# Editing a minibinder against a Xanthomonadaceae TonB domain

The target was a TonB C-terminal domain-containing protein from Xanthomonadaceae, and the sequence used may represent one domain of it. The site comprised exposed strands, their neighboring loops and the N-terminus of the chain.

Target sequence: MAVPIEDLDPVYPQGAALQGMMQLCVAFVVTTEGTVTDIAIDRQGQDCADPDAVTMAPFETAVVAALQRWRYFGAAVYTFPDGIDPDADPRCEGLDVRVDPVPIRLRYVFTFSSERGGRVSRTQASSER

Starting minibinder, 63 residues: QLSVKLDGNFISFLFRLKNGKEEKATVPIDTVDIVRIEYDEERNLLKIYRKNGDVQIIKAIER

Co-folded model of the target and the binder:
Amino acid sequence: MAVPIEDLDPVYPQGAALQGMMQLCVAFVVTTEGTVTDIAIDRQGQDCADPDAVTMAPFETAVVAALQRWRYFGAAVYTFPDGIDPDADPRCEGLDVRVDPVPIRLRYVFTFSSERGGRVSRTQASSER
Amino acid sequence: QLSVKLDGNFISFLFRLKNGKEEKATVPIDTVDIVRIEYDEERNLLKIYRKNGDVQIIKAIER
């Protein structure tokens, strides 16, 4: 859906006082120009809670710094009028296809682990069951 | 497996990819007169079918 051009993970903050693991949820908007805006960190979600805001601060800084460097291809809504088969045009390049660029809001979860000097991984949105 | 929420002027969706990753996204789009929403797993894209016969696809503008 959204296609990254550059999306390097956050750098694990040097000297952070984390013991074990922490998950940090972030939402952001990919603009029609492919830049990241409206970064929102969720400190209070059940799966993203951290017991100590002071411990979280350097990780939040690392996430914001990374996302500010991210770049995507901009997204669009492609409209195929009645009688035009989208499956016959998989790249959406037909002359009758209307293209409307749109922003997309995305949500990732970053997992920070103190293991082996610090590790970072990400998932896009946690599943709910 | 697709979860979809319609909110007037937005579609929010969550789906699981074959590699175990999940994708959650919110897109500003008119939610009136939508008949059906499909996820095309092979192309990793969403199809929105409208009452007037239009079909919409949301994807990146790649060059």

All structures and binding effects described here came from computation, not measurement.

In the starting model, binder strand 6 and the following loop formed backbone hydrogen bonds along the target from Gly74 to Phe80. Binder strand 3 paired with target Arg105, and several hydrophobic binder side chains gathered around target Met1. Each step edited the running best, which was initially the starting design.

## The paired strands

Step 1 introduced I57Y and A60F, and weaker binding was computed. Both larger side chains reached more of the target, but binder Phe60 lacked the backbone hydrogen bond that alanine had made with target Met1. Binder Lys47 also lost its salt bridge to target Asp87, and binder Arg43 its hydrogen bond to target Pro90. The added bulk may have displaced useful polar contacts.

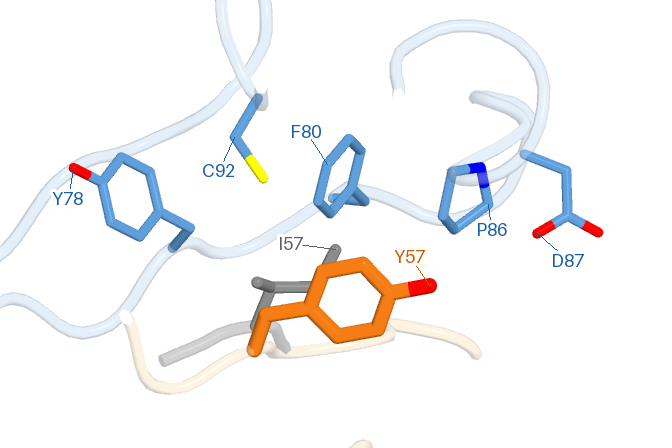
I57Y beside target Tyr78, Phe80, Pro86 and Cys92, with the old side chain gray, the new one orange and target residues blue. Throughout, dashed lines are the polar contacts of just the one model drawn; the text counts only contacts that most of the models share.

For the V55A and E62S variant in step 2, predicted binding stayed about the same. Binder Ala55 preserved the backbone bond to target Phe80 and the packing against target Pro86, while binder Ser62 gave up most of glutamate's contact with target Phe73. New contacts elsewhere may have compensated. Neither edit was kept.

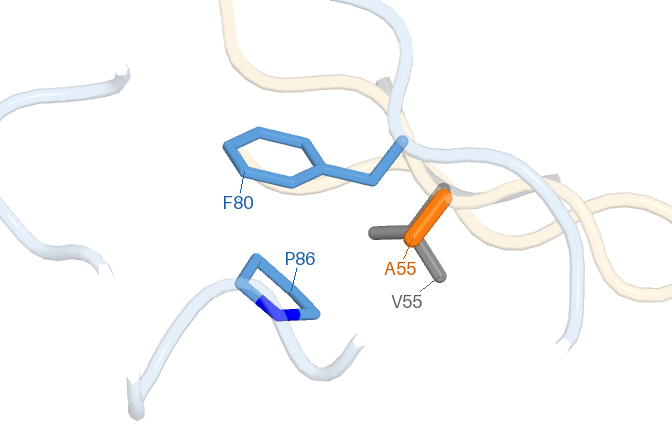
V55A beside target Phe80 and Pro86.

Step 3 evaluated F13L with T26P, and the prediction was strongly unfavorable. Binder Phe13 had rested against target Met1, and binder Thr26 had paired with the backbone of target Arg105. The variant could not be placed reliably. Proline lacks an amide hydrogen and fits strands poorly, making it a plausible cause, although it was not tested alone.

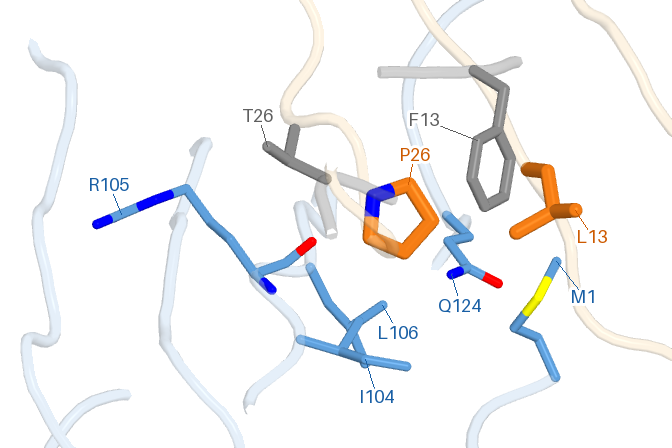
T26P and F13L laid onto the earlier pose, near target Met1, Ile104, Arg105 and Leu106.

## Around the target's chain ends

Computed for E22Y and N44D in step 4 was tighter binding, and this variant became the running best. Binder Asn44 had only grazed target Met1, whereas Asp44 hydrogen-bonded to its backbone. A carboxylate is a good acceptor and may suit the chain's amino end. Binder Tyr22, like the glutamate before it, made only marginal contact with target Gln124, but its contribution could not be separated.

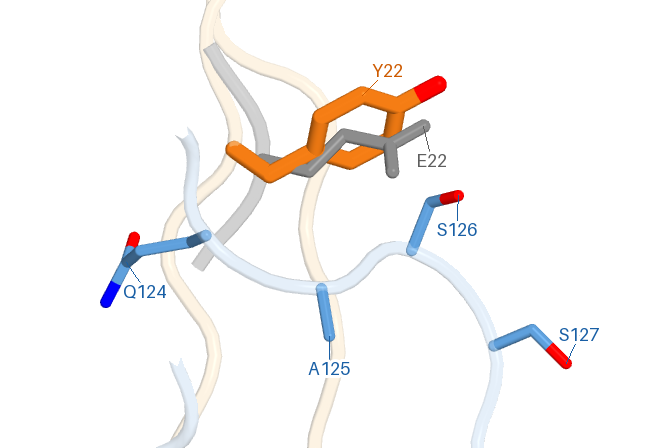
E22Y near target Gln124, Ala125, Ser126 and Ser127.

With F15Y, K24V and D54E in step 5, modelled binding improved, and all three edits were carried forward. Binder Lys24 had sat close to target Arg107, so valine probably relieved charge repulsion, though it gave up contacts with target Gln124 and Glu128. Binder Tyr15 leaned on target Met1, where phenylalanine no longer had a steady contact, and binder Glu23 gained a hydrogen bond to that methionine's backbone. Binder Glu54 stayed against target Thr79 but lost aspartate's bond to target Asp82.

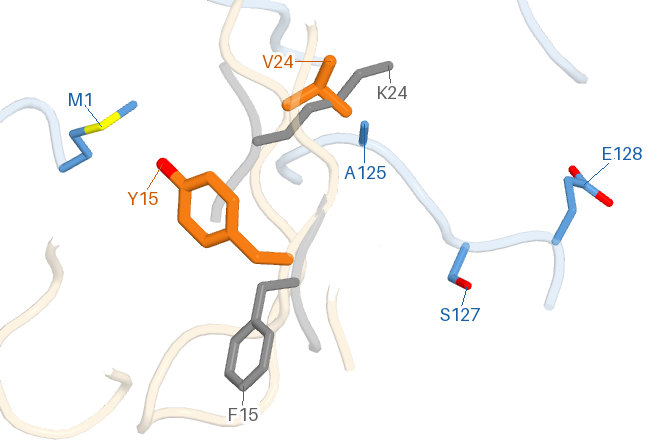
K24V and F15Y with target Met1, Ala125, Ser127 and Glu128.

## Strand 6 and its surroundings

Step 6 combined Y15E, P28Y, L46A and K59L, and the predicted effect was very unfavorable. Binder positions 15 and 46 stopped packing against target Met1, and binder position 28 left target Pro103. Binder Leu59 retained the backbone bond to target Ala76 and contact with target Tyr78, but did not reach target Cys92 as lysine had. Any of these packing losses could have contributed.

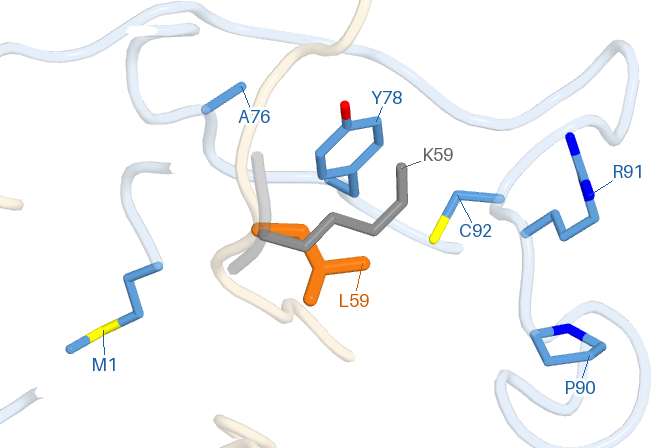
K59L among target Ala76, Tyr78, Pro90, Arg91 and Cys92.

For S3R and V55I in step 7, binding was predicted to persist essentially unchanged, so the running best stood. Binder Arg3 picked up a contact with target Glu128. Binder Ile55 met target Phe80 and Pro86 just as valine had, suggesting that the extra carbon had little to add.

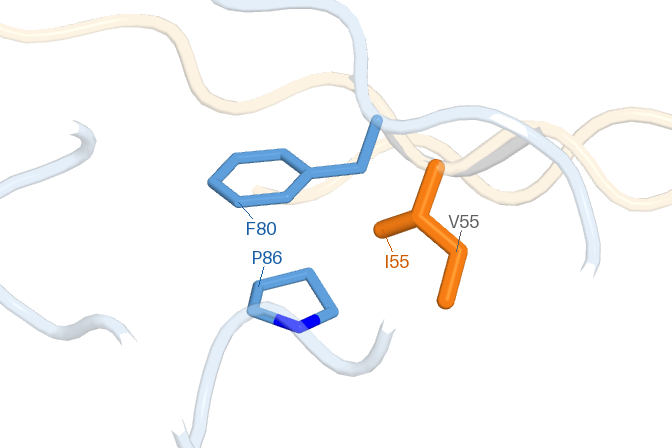
V55I next to target Phe80 and Pro86.

Step 8 repeated S3R and V55I with R63Q added, and the computed call was unfavorable. Binder Ile55 behaved as before, Arg3 had no stable partner, and Gln63 only brushed target Arg91, where the old arginine had made no lasting contact. Binder Glu23 lost its bond to target Met1. R63Q was the only difference from step 7, but its own contacts did not explain the decline.

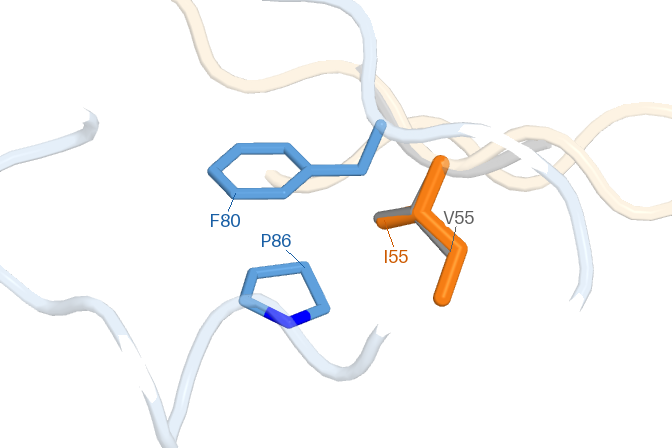
V55I in the step 8 variant, with target Phe80 and Pro86.

Step 9 paired K59L with R63E, and much weaker binding was computed. Binder Leu59 again fell short of target Cys92, while Glu63 found no partner. Binder Glu23 and Asp44 also lost their bonds to target Met1. Lysine's long, flexible chain may span target Tyr78 and Cys92 in a way that branched leucine cannot, although both edits also made the binder more negative.

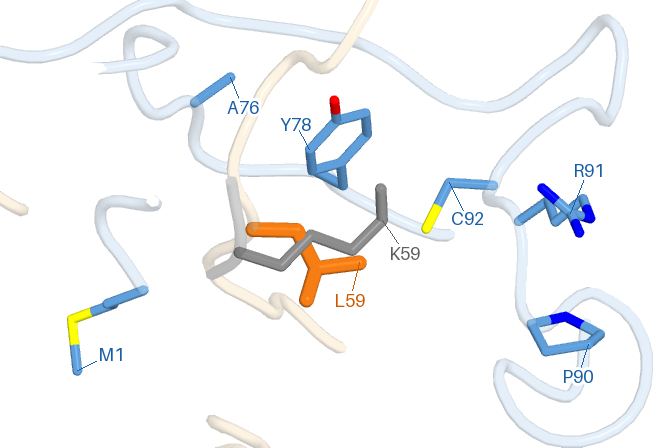
K59L in the step 9 variant, near target Ala76, Tyr78 and Cys92.

For E23I, R43K, E54K and Q56F in step 10, predicted binding deteriorated sharply. No dependable pose emerged, so only the old contacts offered clues. Binder Glu23 had hydrogen-bonded to target Met1 and binder Gln56 to target Thr79, and neither nonpolar replacement side chain could do so. E54K reversed a charge beside that threonine, while binder Arg43 had made only faint contact.

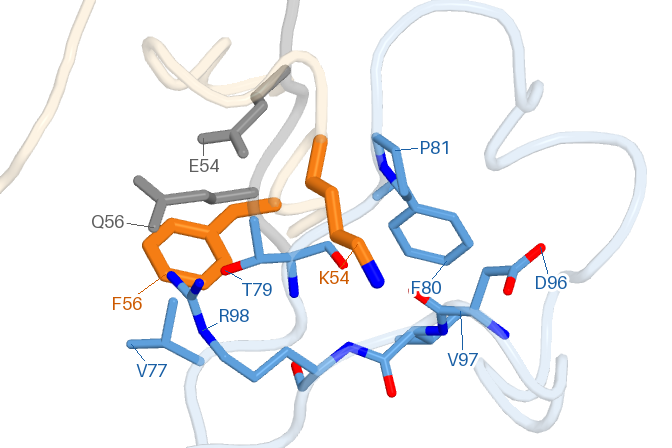
Q56F and E54K laid onto the earlier pose, near target Val77, Thr79, Pro81 and Arg98.

Step 11 evaluated I58H and I61Q, with a strongly unfavorable prediction. Binder Ile58 had packed against target Met1, and binder Ile61 had covered target Gly74, Ala75 and Ala76. The variant's placement was too uncertain to read contacts from. More polar side chains probably suited these nonpolar surfaces poorly.

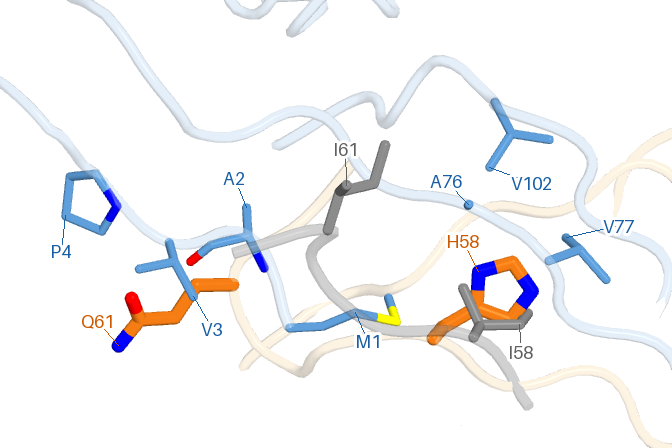
I61Q and I58H laid onto the earlier pose, near target Met1, Val3, Ala76 and Val77.

Y15I and K59Y, in step 12, gave far weaker computed binding. Binder Ile15 retained little of tyrosine's contact with target Met1. Binder Tyr59 held on to target Ala76 and Tyr78 but, like leucine, missed target Cys92. This added to the case for lysine, though position 59 was never edited alone.

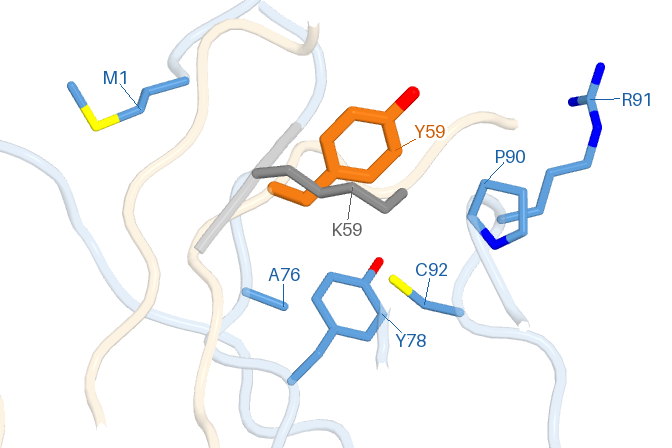
K59Y among target Ala76, Tyr78, Pro90 and Cys92.

For V55T and E62T in step 13, binding was expected to deteriorate greatly. Binder Thr55 still met target Phe80 and Pro86, and binder Thr62 still lay against target Phe73, although binder Glu23 lost its bond to target Met1. The contacts did not account for so large a drop. Since alanine and isoleucine had been tolerated at binder position 55, a hydroxyl against the target's proline may have been costly.

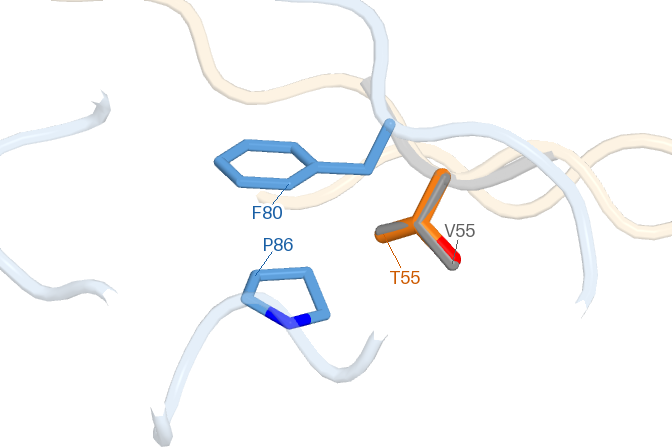
V55T beside target Phe80 and Pro86.

## Strand 5 and neighboring contacts

Step 14 tested V27Q, D44E, K47V and I61V, and the computed verdict was very unfavorable. Binder Val47 could not replace lysine's salt bridge to target Asp87, and the longer Glu44 lost aspartate's bond to target Met1. Binder Val61 kept its backbone bond but no longer covered target Gly74 through Ala76, while binder position 27 traded target Val102 for Ile104. Both polar and packing losses probably mattered.

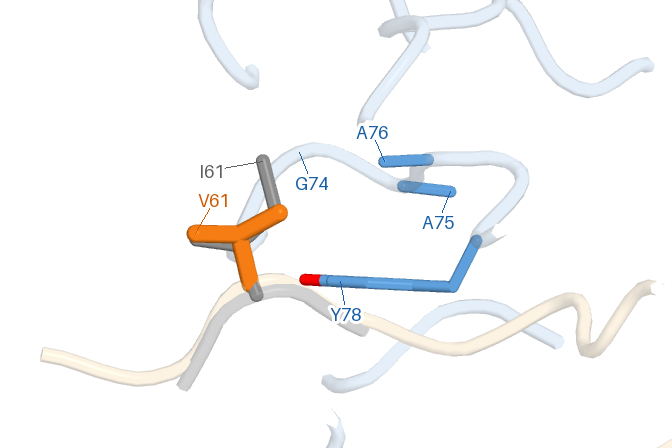
I61V with target Gly74, Ala75, Ala76 and Tyr78.

Step 15 brought together S3R, L46I, Q56N and R63Q. Tighter binding was computed, making this the running best. Binder Ile46 maintained contact with target Met1, and the shorter Asn56 still touched target Val77 and hydrogen-bonded to target Thr79. Binder Gln63 settled against target Val3, while Arg3 had no consistent partner. Elsewhere, binder Val24 gained a backbone bond to target Arg107, extending the strand pairing. Because S3R and R63Q had also appeared in step 8, the gain may have depended on L46I, Q56N or the combination.

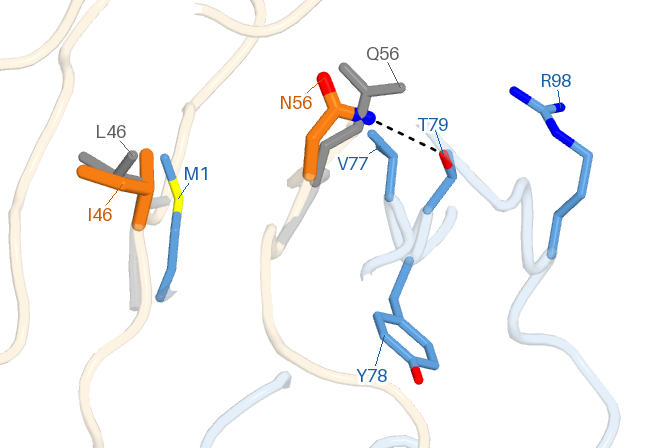
Q56N and L46I with target Met1, Val77, Tyr78 and Thr79.

For A25V, I29V, I46V and I58F in step 16, modelled binding fell steeply. The binder shifted, and its Phe58 lay against target Ala75 and Ile104, whereas isoleucine had met target Met1. The smaller binder Val29 and Val46 lost target Val77 and Met1 respectively, Val25 made no stable contact, and the pairing with target Arg107 disappeared. Redistributing side-chain volume apparently spoiled the fit, even though every replacement was hydrophobic.

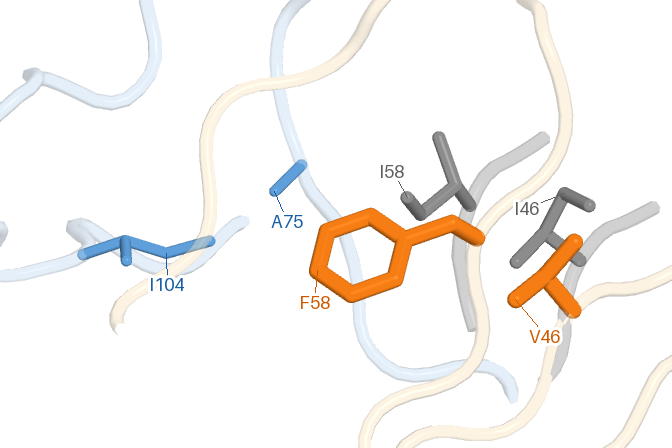
I58F and I46V near target Ala75 and Ile104, with the old binder laid onto the new pose.

## The whole interface

The best design came from step 15 and was predicted to bind far better than the start, with a confidently modelled interface. It carried S3R, F15Y, E22Y, K24V, N44D, L46I, D54E, Q56N and R63Q.

Final sequence: QLRVKLDGNFISFLYRLKNGKYEVATVPIDTVDIVRIEYDEERDLIKIYRKNGEVNIIKAIEQ

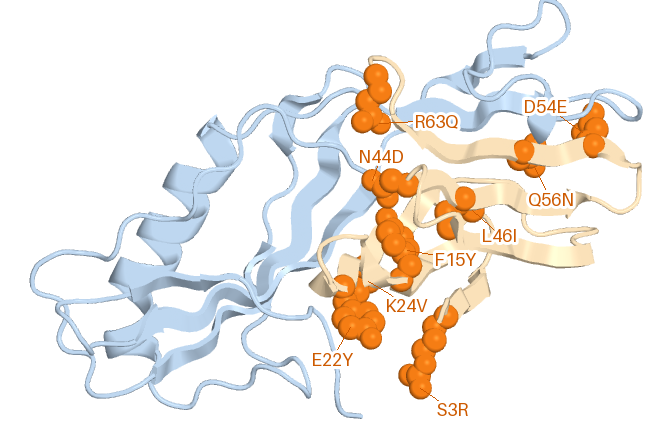
The final complex, with the target pale blue, the binder pale orange and side chains that differ from the start as orange spheres.

The predictions favored a binder that paired its backbone with two target segments: binder positions 55, 57, 59 and 61 along target Gly74 to Phe80, and binder positions 24 and 26 with target Arg107 and Arg105. Around target Met1, they favored nonpolar packing from binder Phe13, Ile46 and Ile58, plus hydrogen bonds from binder Tyr15, Glu23 and Asp44.

Elsewhere on the binder, the preferred pattern was a neutral residue at 24, a small or branched aliphatic one at 55, an amide at 56 and isoleucines at 57 and 61. Lysine suited position 47, opposite target Asp87, and position 59, across target Tyr78 and Cys92.

Because edits always came in groups, these preferences remain inferences. The predictions argued against proline in a paired strand, added aromatic bulk at binder positions 56 to 60, polar replacements at 55, 58 or 61, and smaller side chains around target Met1.